# Computed effects of point mutations in a nanobody against SAGA-associated factor 29

The target is SAGA-associated factor 29 from Pancrustacea; the sequence shown may be a single domain of it. Residues are numbered sequentially along each chain, not by an antibody scheme.

Target sequence: MQLHTAAVNDMVACLVRGSEGEDNWILAEVVSYNPATNKYEVDDIDEEQKERHTLSRRRVYPLPLMRANPEVNPEALYPKGSIVMALYPQTTCFYKAVINRLPTLATEEYEVLFEDPTYADGYSPPLMVAQRYVIQIKDVSKKK

Starting nanobody, the first reference: EVQLVESGGGLVQAGGSLRLSCVASGIDIDDKLLAWYRQPPGNERDWVATIWDDGTIYADSVKGRFTVSRDNAKNTLYLQMNSLEPEDTATYYCWDQNNNIWGQGTLVTVSS

Here is the predicted structure of the unmutated complex.
């Protein structure tokens, strides 16, 4: 993960407060960054773009710019069994998932199992998610 | 410093059971993203099971036979292995995903 400021037009995952007070990780595009306040303005990628958000830097995570090539640098991939945040197919939201199978080519996607208590096992059936939409968001602290 | 130390490995007959322990120090395992992996002799490290909060997920090869659990009071992660088969022979490692720290491993040998 980079510590660099995301640039205008970069795609990001960002943590926004929903209308019912819930926090959600959403796919968004950087509109501007104000270095005096350390805040981003981002637009929700949803085709309706219902809302522009002003967010502190800690709520904004840049997405990978490049796909990892498993044939050249397999260590750049998240290992099977690791927990990630992944963009749920056909949505603009990131949810917790487990890596179930790695891509074997740079053009292949990860196979993930999304946490979902509505399924008997607690996880969704396998779903495919493009590499750039699979991230690990590092917490500042590990305590409750 | 963060350390994970596995124990409980050994020689066991096929069909038998064994419980592995992974004792953590330098971190509190409560709410950590923890996993078990294994490396069979001469083979790649292979995922076994992952535990988070109150959720668990298992590799297909061990589902129904292995159970991962944790004891926060003892700061210990467990792997209960039942109905062991010779193909379960491997060095077993615990992994803390958040800190990217591995244990040193404990060897399990399952004889036929």
């Amino acid at each position: 993960m980079q510590l660099h400021t995301a640039a205008v037009n970069d795609m990001v995952a960002c943590l926004v407060r929903g209308s019912e007070g819930e926090d959600n990780w959403i796919l968004a595009e950087v509109v501007s960054y104000n270095p005096a306040t350390n805040k981003y303005e981002v637009d929700d990628i949803d085709e309706e773009q219902k809302e522009r958000h002003t967010l502190s830097r800690r709520r904004v995570y840049p997405l990978p710019l490049m796909r990892a090539n498993p044939e050249v640098n397999p260590e750049a991939l998240y290992p099977k069994g690791s927990i990630v945040m992944a963009l749920y197919p056909q949505t603009t939201c990131f949810y917790k998932a487990v890596i179930n199978r790695l891509p074997t080519l740079a053009t292949e996607e990860y196979e993930v199992l999304f946490e979902d208590p509505t399924y008997a096992d607690g996880y969704s059936p396998p779903l495919m998610v493009a590499q750039r939409y699979v991230i690990q968001i590092k917490d500042v602290s590990k305590k409750k | 410093e963060v350390q994970l130390v596995e124990s409980g490995g050994g020689l066991v007959q096929a069909g038998g059971s064994l419980r592995l322990s992974c004792v953590a120090s330098g971190i509190d395992i409560d709410d950590k993203l923890l996993a078990w992996y294994r490396q069979p002799p001469g083979n790649e490290r292979d995922w076994v099971a992952t535990i988070w909060d109150d959720g668990t997920i298992y590799a297909d090869s061990v589902k129904g036979r292995f159970t991962v659990s944790r004891d926060n009071a003892k700061n210990t992660l467990y792997l209960q292995m039942n109905s062991l088969e010779p193909e379960d022979t491997a060095t077993y490692y615990c992994w803390d995903q958040n800190n990217n720290i591995w244990g040193q491993g404990t060897l399990v040998t399952v004889s036929s």

All structures and binding effects described here are computed estimates, and none has been tested by experiment.

## L to I at position 33

Mutation of L33 to I in CDR1 increases predicted affinity, and the variant becomes the reference. L33 packs against target I83, and I33 keeps that contact. Elsewhere, binder W95 gains contact with target P79, while W52 loses V98 and I57 loses L113. The two side chains are equally greasy and similar in size, so the gain probably reflects a subtle difference in fit, which the contacts alone do not establish.

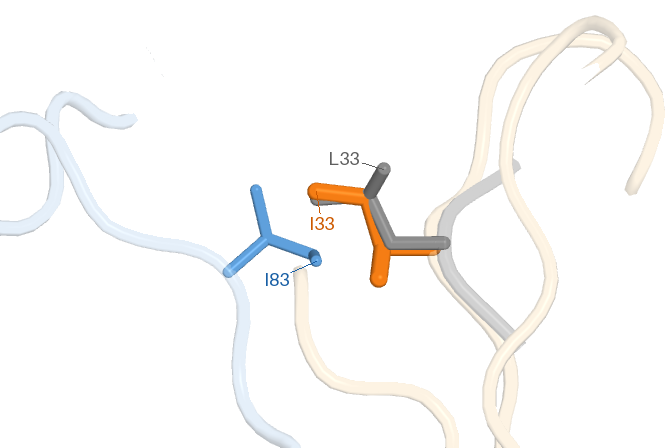
Close-up of L33I, with the old side chain in gray, the new one in orange and target residue I83 in blue. Dashes in these pictures mark polar contacts in a single prediction; the description keeps to bonds found in a majority of the models.

## I to G at position 57

The variant with I57 changed to G, in CDR2, ranks far lower than the reference, which is retained. I57 rests against target V98 and Y123. With G57 the model no longer places the complex reliably, so no replacement contacts can be read. Glycine has no side chain to cover this greasy patch, which likely contributes to the large predicted loss.

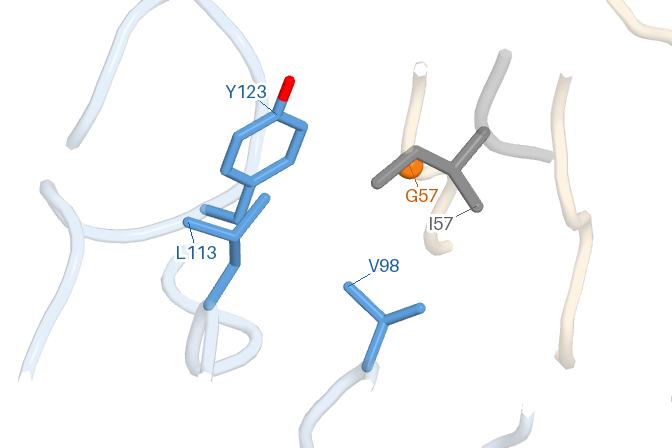
Close-up of I57G, with target residues V98, L113 and Y123.

## N to S at position 98

Changing N98 to S in CDR3 leaves predicted binding essentially unchanged, and the reference stands. N98 only grazes target K138, and S98 makes no lasting contact with the target. One small polar side chain replaces another at the edge of the interface, where there is probably little to lose.

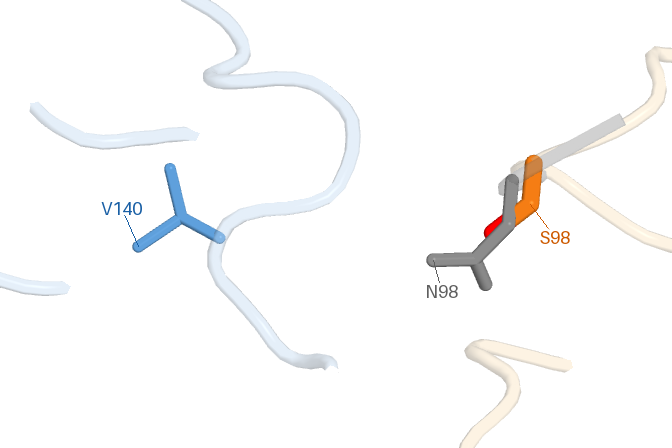
Close-up of N98S, with target residue V140.

## I to L at position 57

With I57 replaced by L, the variant underperforms the reference in silico by a wide margin and is not carried forward. L57 still packs on target V98 and Y123, just as I57 does, so the listed contacts do not explain the drop. The two residues match in size and greasiness but branch differently; the site may be sensitive to side-chain shape.

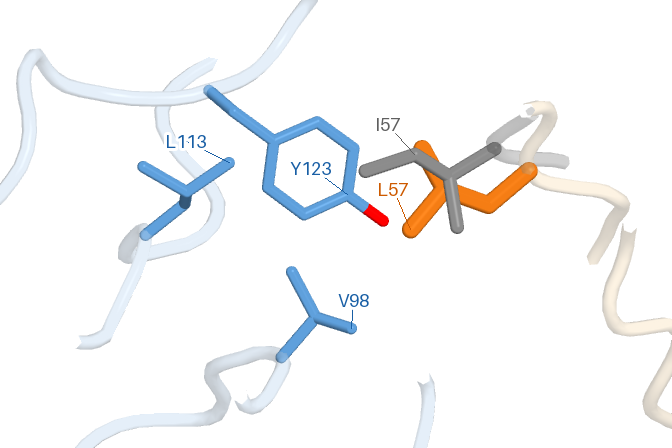
Close-up of I57L, with target residues V98, L113 and Y123.

## T to N at position 50

Mutating T50 to N in CDR2 gives weaker predicted binding, so the reference remains in place. T50 uses its side chain to hydrogen-bond to the backbone of target G81 and also packs on I83. N50 retains both contacts, but the modeled pose shifts: W95 loses target S82, while D46 gains a salt bridge with K80, W47 reaches V98 and W52 reaches K96. Asparagine is bulkier and more polar than threonine, which may suit the space beside I83 less well.

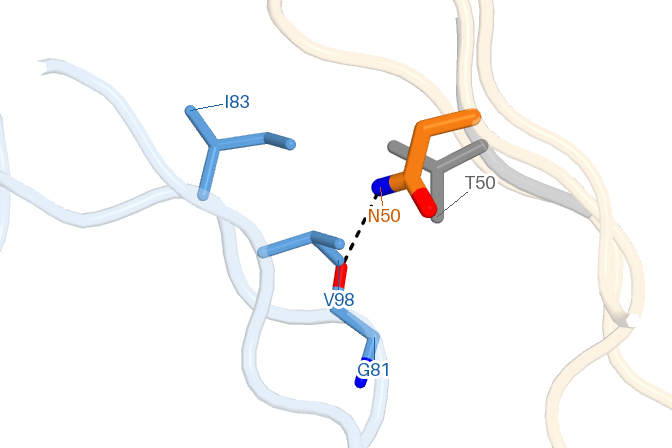
Close-up of T50N, with target residues G81, I83 and V98.

## T to S at position 50

The predicted effect of changing T50 to S is negative, and the reference keeps its threonine. S50 preserves the side-chain hydrogen bond to the backbone of target G81 but no longer packs on I83; W95 also loses S82. Serine lacks threonine's methyl group, a plausible reason for the lost greasy contact and the lower rank.

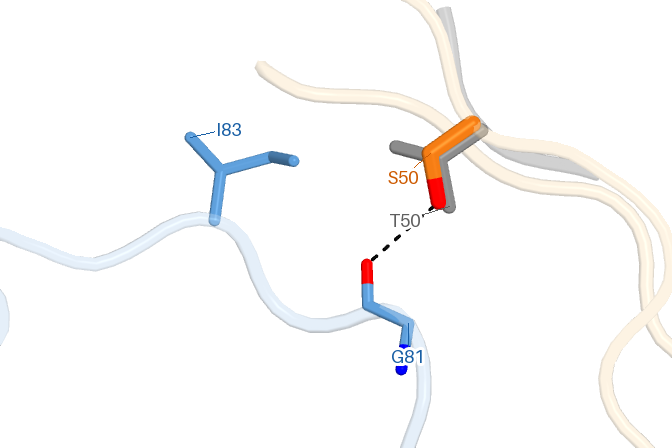
Close-up of T50S, with target residues G81 and I83.

## W to Y at position 52

Replacing W52 with Y in CDR2 yields stronger predicted binding, and Y52 joins I33 in the reference. In the model being replaced, W52 packs on target I83 and Y123. Y52 keeps both, adds packing on K96 and E115, and forms hydrogen bonds to E115 and Y123. Tyrosine combines an aromatic ring with a polar hydroxyl, which seems to suit a surface that mixes greasy and charged residues.

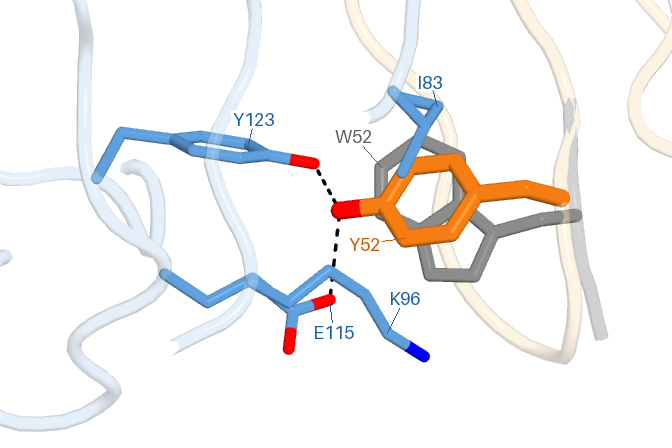
Close-up of W52Y, with target residues I83, K96, E115 and Y123.

## Y to H at position 52

The variant with Y52 changed to H ranks level with the reference, which is kept. H52 still packs on target I83 and hydrogen-bonds to Y123, but loses its contacts with K96 and E115. Nearby, binder D54 forms a salt bridge with K96, though it also sits near the like-charged E115. Histidine is smaller but still aromatic and polar, so it may preserve enough of tyrosine's role, with D54 offsetting part of the loss.

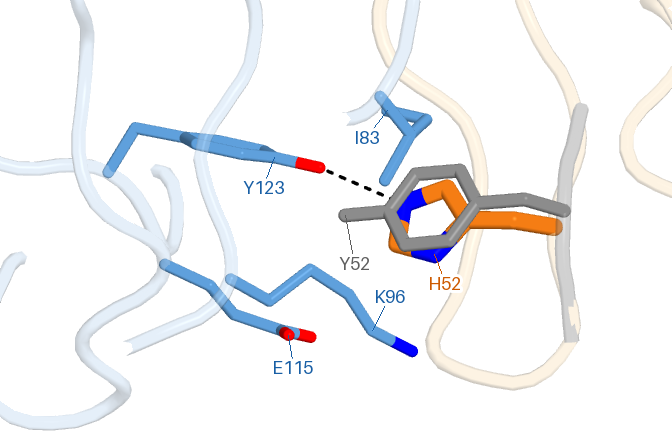
Close-up of Y52H, with target residues I83, K96, E115 and Y123.

## T to Y at position 50

Predicted affinity decreases sharply when T50 becomes Y, and the mutation is dropped. The reference T50 hydrogen-bonds to the backbone of target G81 and packs on I83. For Y50 the modeled placement is too uncertain to assign contacts. Tyrosine is much larger than threonine, so crowding at this close-packed position is a reasonable, though unproven, explanation.

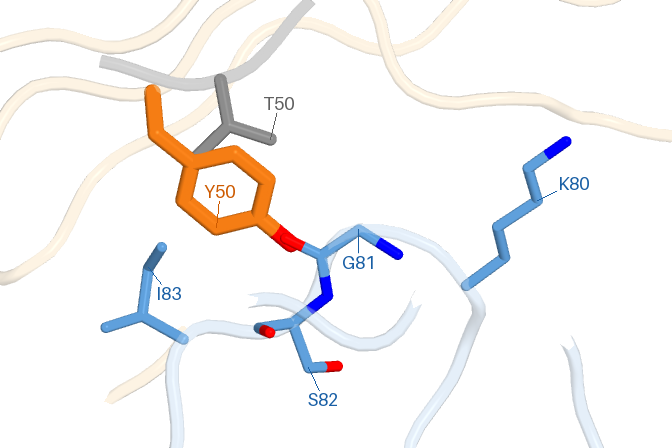
Close-up of T50Y, with target residues K80, G81, S82 and I83.

## D to L at position 53

Swapping D53 for L in CDR2 has a neutral predicted effect, and the reference retains D53. The aspartate forms a salt bridge with target K96; L53 cannot, and merely brushes S141. However, neighboring binder D54 takes up a salt bridge with K96, while lying near the like-charged E115. This substitute charge pairing may be why losing D53 costs so little in the model.

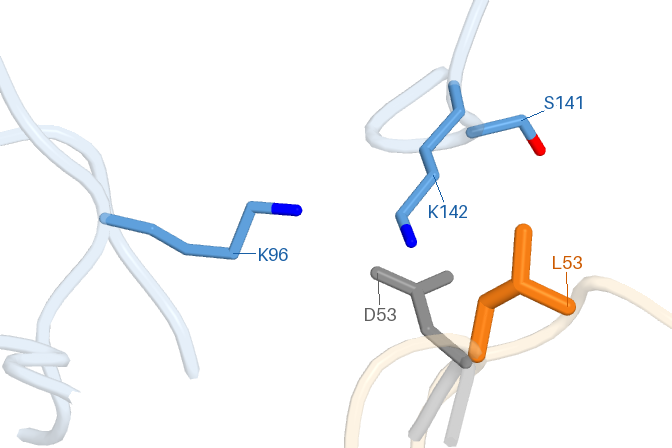
Close-up of D53L, with target residues K96, S141 and K142.

## Q to T at position 97

The variant carrying Q97 to T, in CDR3, falls far below the reference in predicted binding and is set aside. Q97 packs on target S82, I83 and Q136, and its side chain hydrogen-bonds to the backbone of I83. The model gives no trustworthy placement with T97. Threonine is shorter, and perhaps cannot span the same distance to the target.

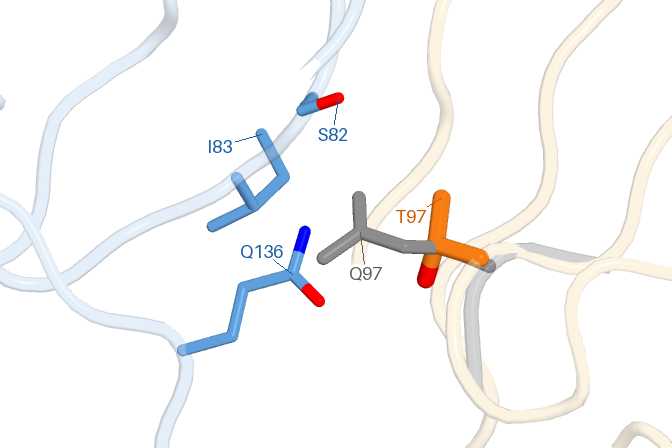
Close-up of Q97T, with the variant laid onto the earlier design's pose and target residues S82, I83 and Q136.

## D to N at position 31

With D31 changed to N in CDR1, predicted binding holds steady, and the reference is unchanged. D31 lies near target D139, an unfavorable pairing of like charges. N31 removes that charge but makes no stable contact of its own. D54 gains a salt bridge with K96 while nearing E115, and W95 loses S82. These mixed changes may roughly cancel.

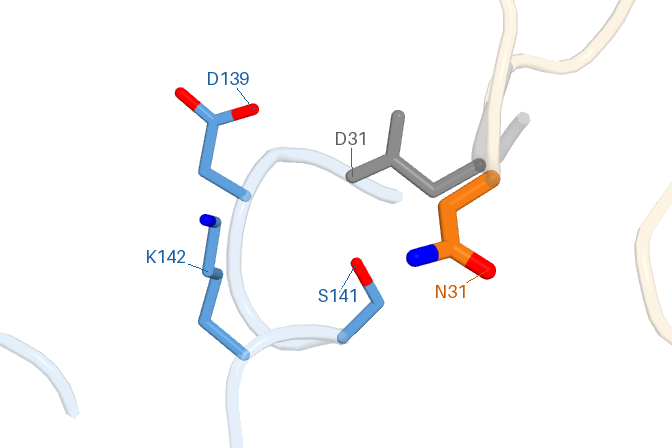
Close-up of D31N, with target residues D139, S141 and K142.

## D to T at position 31

Mutation of D31 to T makes no clear difference to the computed ranking, so D31 stays. The like-charge approach to target D139 disappears, but T31 does not settle against the target. As the side contacts shift, D54 pairs with K96 and comes close to E115, while W95 gives up S82. Relief from one repulsion is probably a small effect at this loosely engaged position.

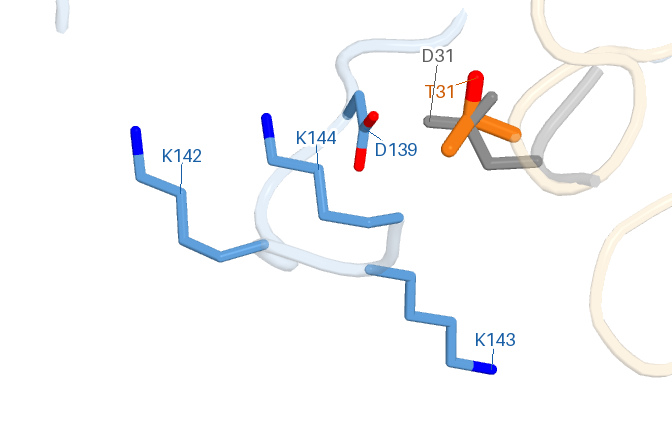
Close-up of D31T, with target residues D139, K142, K143 and K144.

## D to E at position 31

The variant in which D31 becomes E performs on par with the reference in silico, and the mutation is not adopted. Glutamate keeps the negative charge on a longer side chain, yet E31 has no persistent contact with the target, and the approach to D139 is no longer seen. With so little engagement at this position, a neutral prediction is unsurprising.

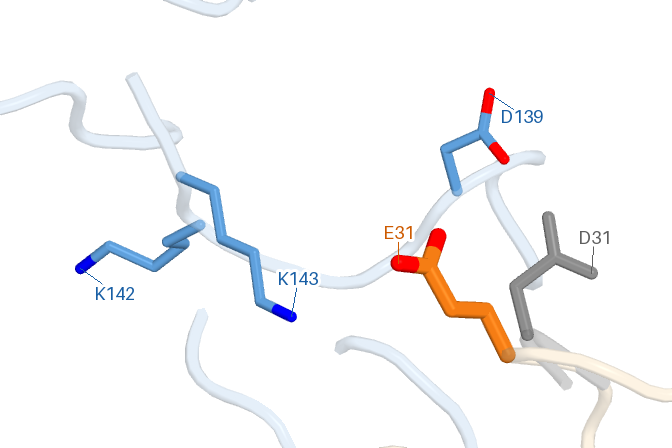
Close-up of D31E, with target residues D139, K142 and K143.

## G to M at position 55

Changing G55 to M in CDR2 outperforms the reference in silico, and M55 is carried forward with I33 and Y52. G55 has no steady contact with the target, whereas M55 packs on target Y123. Q97 loses its packing on I83 in the same model. A long, greasy side chain probably covers part of the tyrosine that glycine leaves exposed, outweighing that loss.

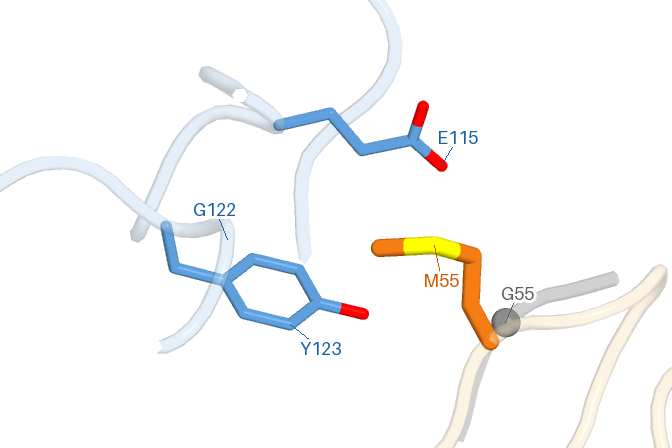
Close-up of G55M, with target residues E115, G122 and Y123.

## M to T at position 55

Replacing M55 with T causes a large drop in predicted affinity, and the reference keeps methionine. T55 still touches target Y123. W47 gains V98 and K63 gains a salt bridge with D121, but D53 loses its salt bridge with K96. Threonine is smaller and more polar, so it likely covers Y123 less well, although the contacts do not account for so large a fall.

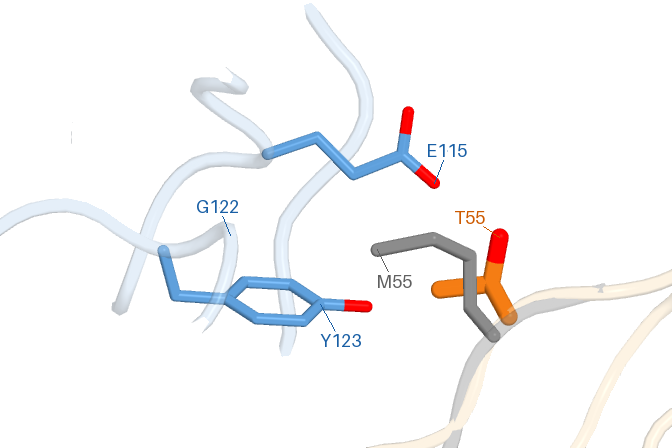
Close-up of M55T, with target residues E115, G122 and Y123.

## I to M at position 57

The variant with I57 changed to M ranks lower than the reference, and I57 is retained. M57 keeps the packing on target V98 and Y123. Around it, W47 gains V98, M55 gains E115 and K63 pairs with D121, but Y52 loses its packing on E115 and its hydrogen bond to Y123. The longer, more flexible methionine may disturb its neighbors while filling the same patch.

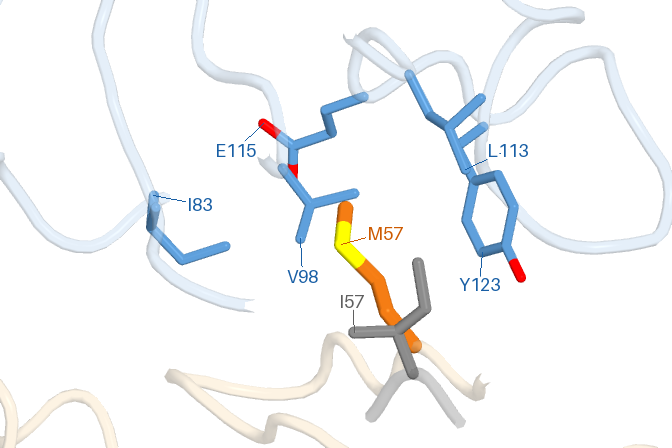
Close-up of I57M, with target residues I83, V98, L113, E115 and Y123.

## Y to F at position 52

Predicted binding is weaker when Y52 becomes F, so Y52 remains in the reference. F52 still packs on target I83 but loses K96 and E115, along with the hydrogen bonds to E115 and Y123. New contacts from D31 to K142 and from K63 to D121 do not make up the difference. Phenylalanine is tyrosine without the hydroxyl, which points to polarity as the likely missing element.

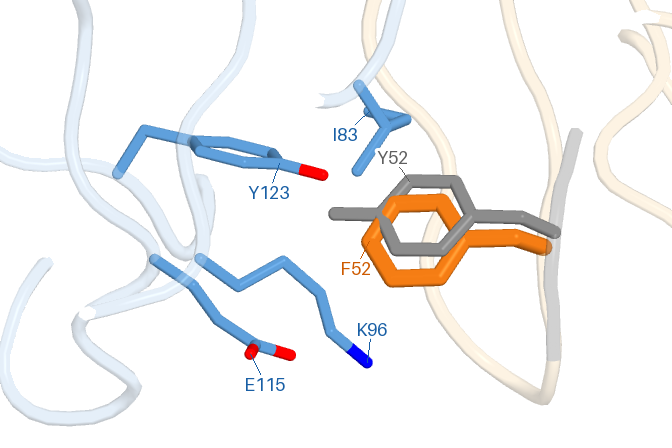
Close-up of Y52F, with target residues I83, K96, E115 and Y123.

## The best-ranked design

The best design combines L33I, W52Y and G55M, and its predicted binding is far stronger than that of the starting nanobody.

Final nanobody sequence: EVQLVESGGGLVQAGGSLRLSCVASGIDIDDKILAWYRQPPGNERDWVATIYDDMTIYADSVKGRFTVSRDNAKNTLYLQMNSLEPEDTATYYCWDQNNNIWGQGTLVTVSS

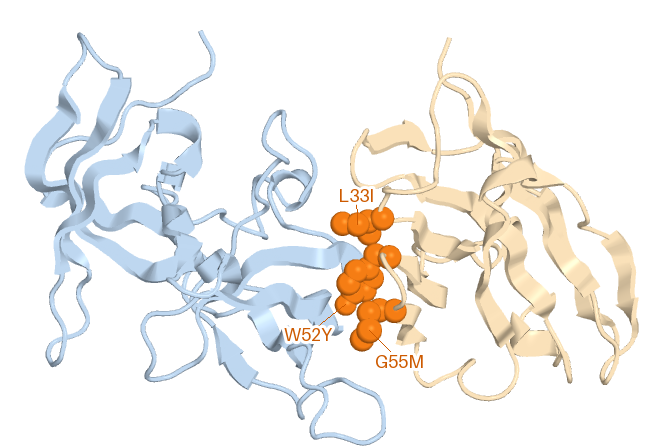
The whole final complex, with the target in pale blue, the binder in pale orange and the side chains that differ from the start shown as orange spheres.

## What this target favors in a binder

The predictions favor a CDR2 that covers target I83, V98 and Y123 with closely matched side chains. Position 57 calls for isoleucine: glycine, leucine and methionine all rank lower, even where the packing contacts persist. Position 50 favors threonine, small enough to fit and able to both hydrogen-bond to G81 and pack on I83; serine and asparagine weaken predicted binding, and tyrosine does so severely.

Position 52 favors a ring with polar character. Tyrosine ranks above tryptophan and phenylalanine, while histidine is about equal to it. At position 55, methionine is preferred to glycine and strongly preferred to threonine, consistent with a need for greasy cover over Y123. Position 33 favors isoleucine over leucine, for reasons the contacts leave open.

In CDR3, Q97 appears important for reaching S82 and I83, though threonine is the only replacement examined. W47, W95 and Y37 also contact the target in the final model, but their own side chains were never varied, so their importance is only inferred.

Positions 31 and 98 tolerate the changes examined and offer little predicted leverage. D53 can also be replaced by leucine without a clear penalty, perhaps because D54 can pair with K96 instead. The main things to avoid are bulk at position 50, loss of the greasy side chain at position 57, and a ring without polar character at position 52.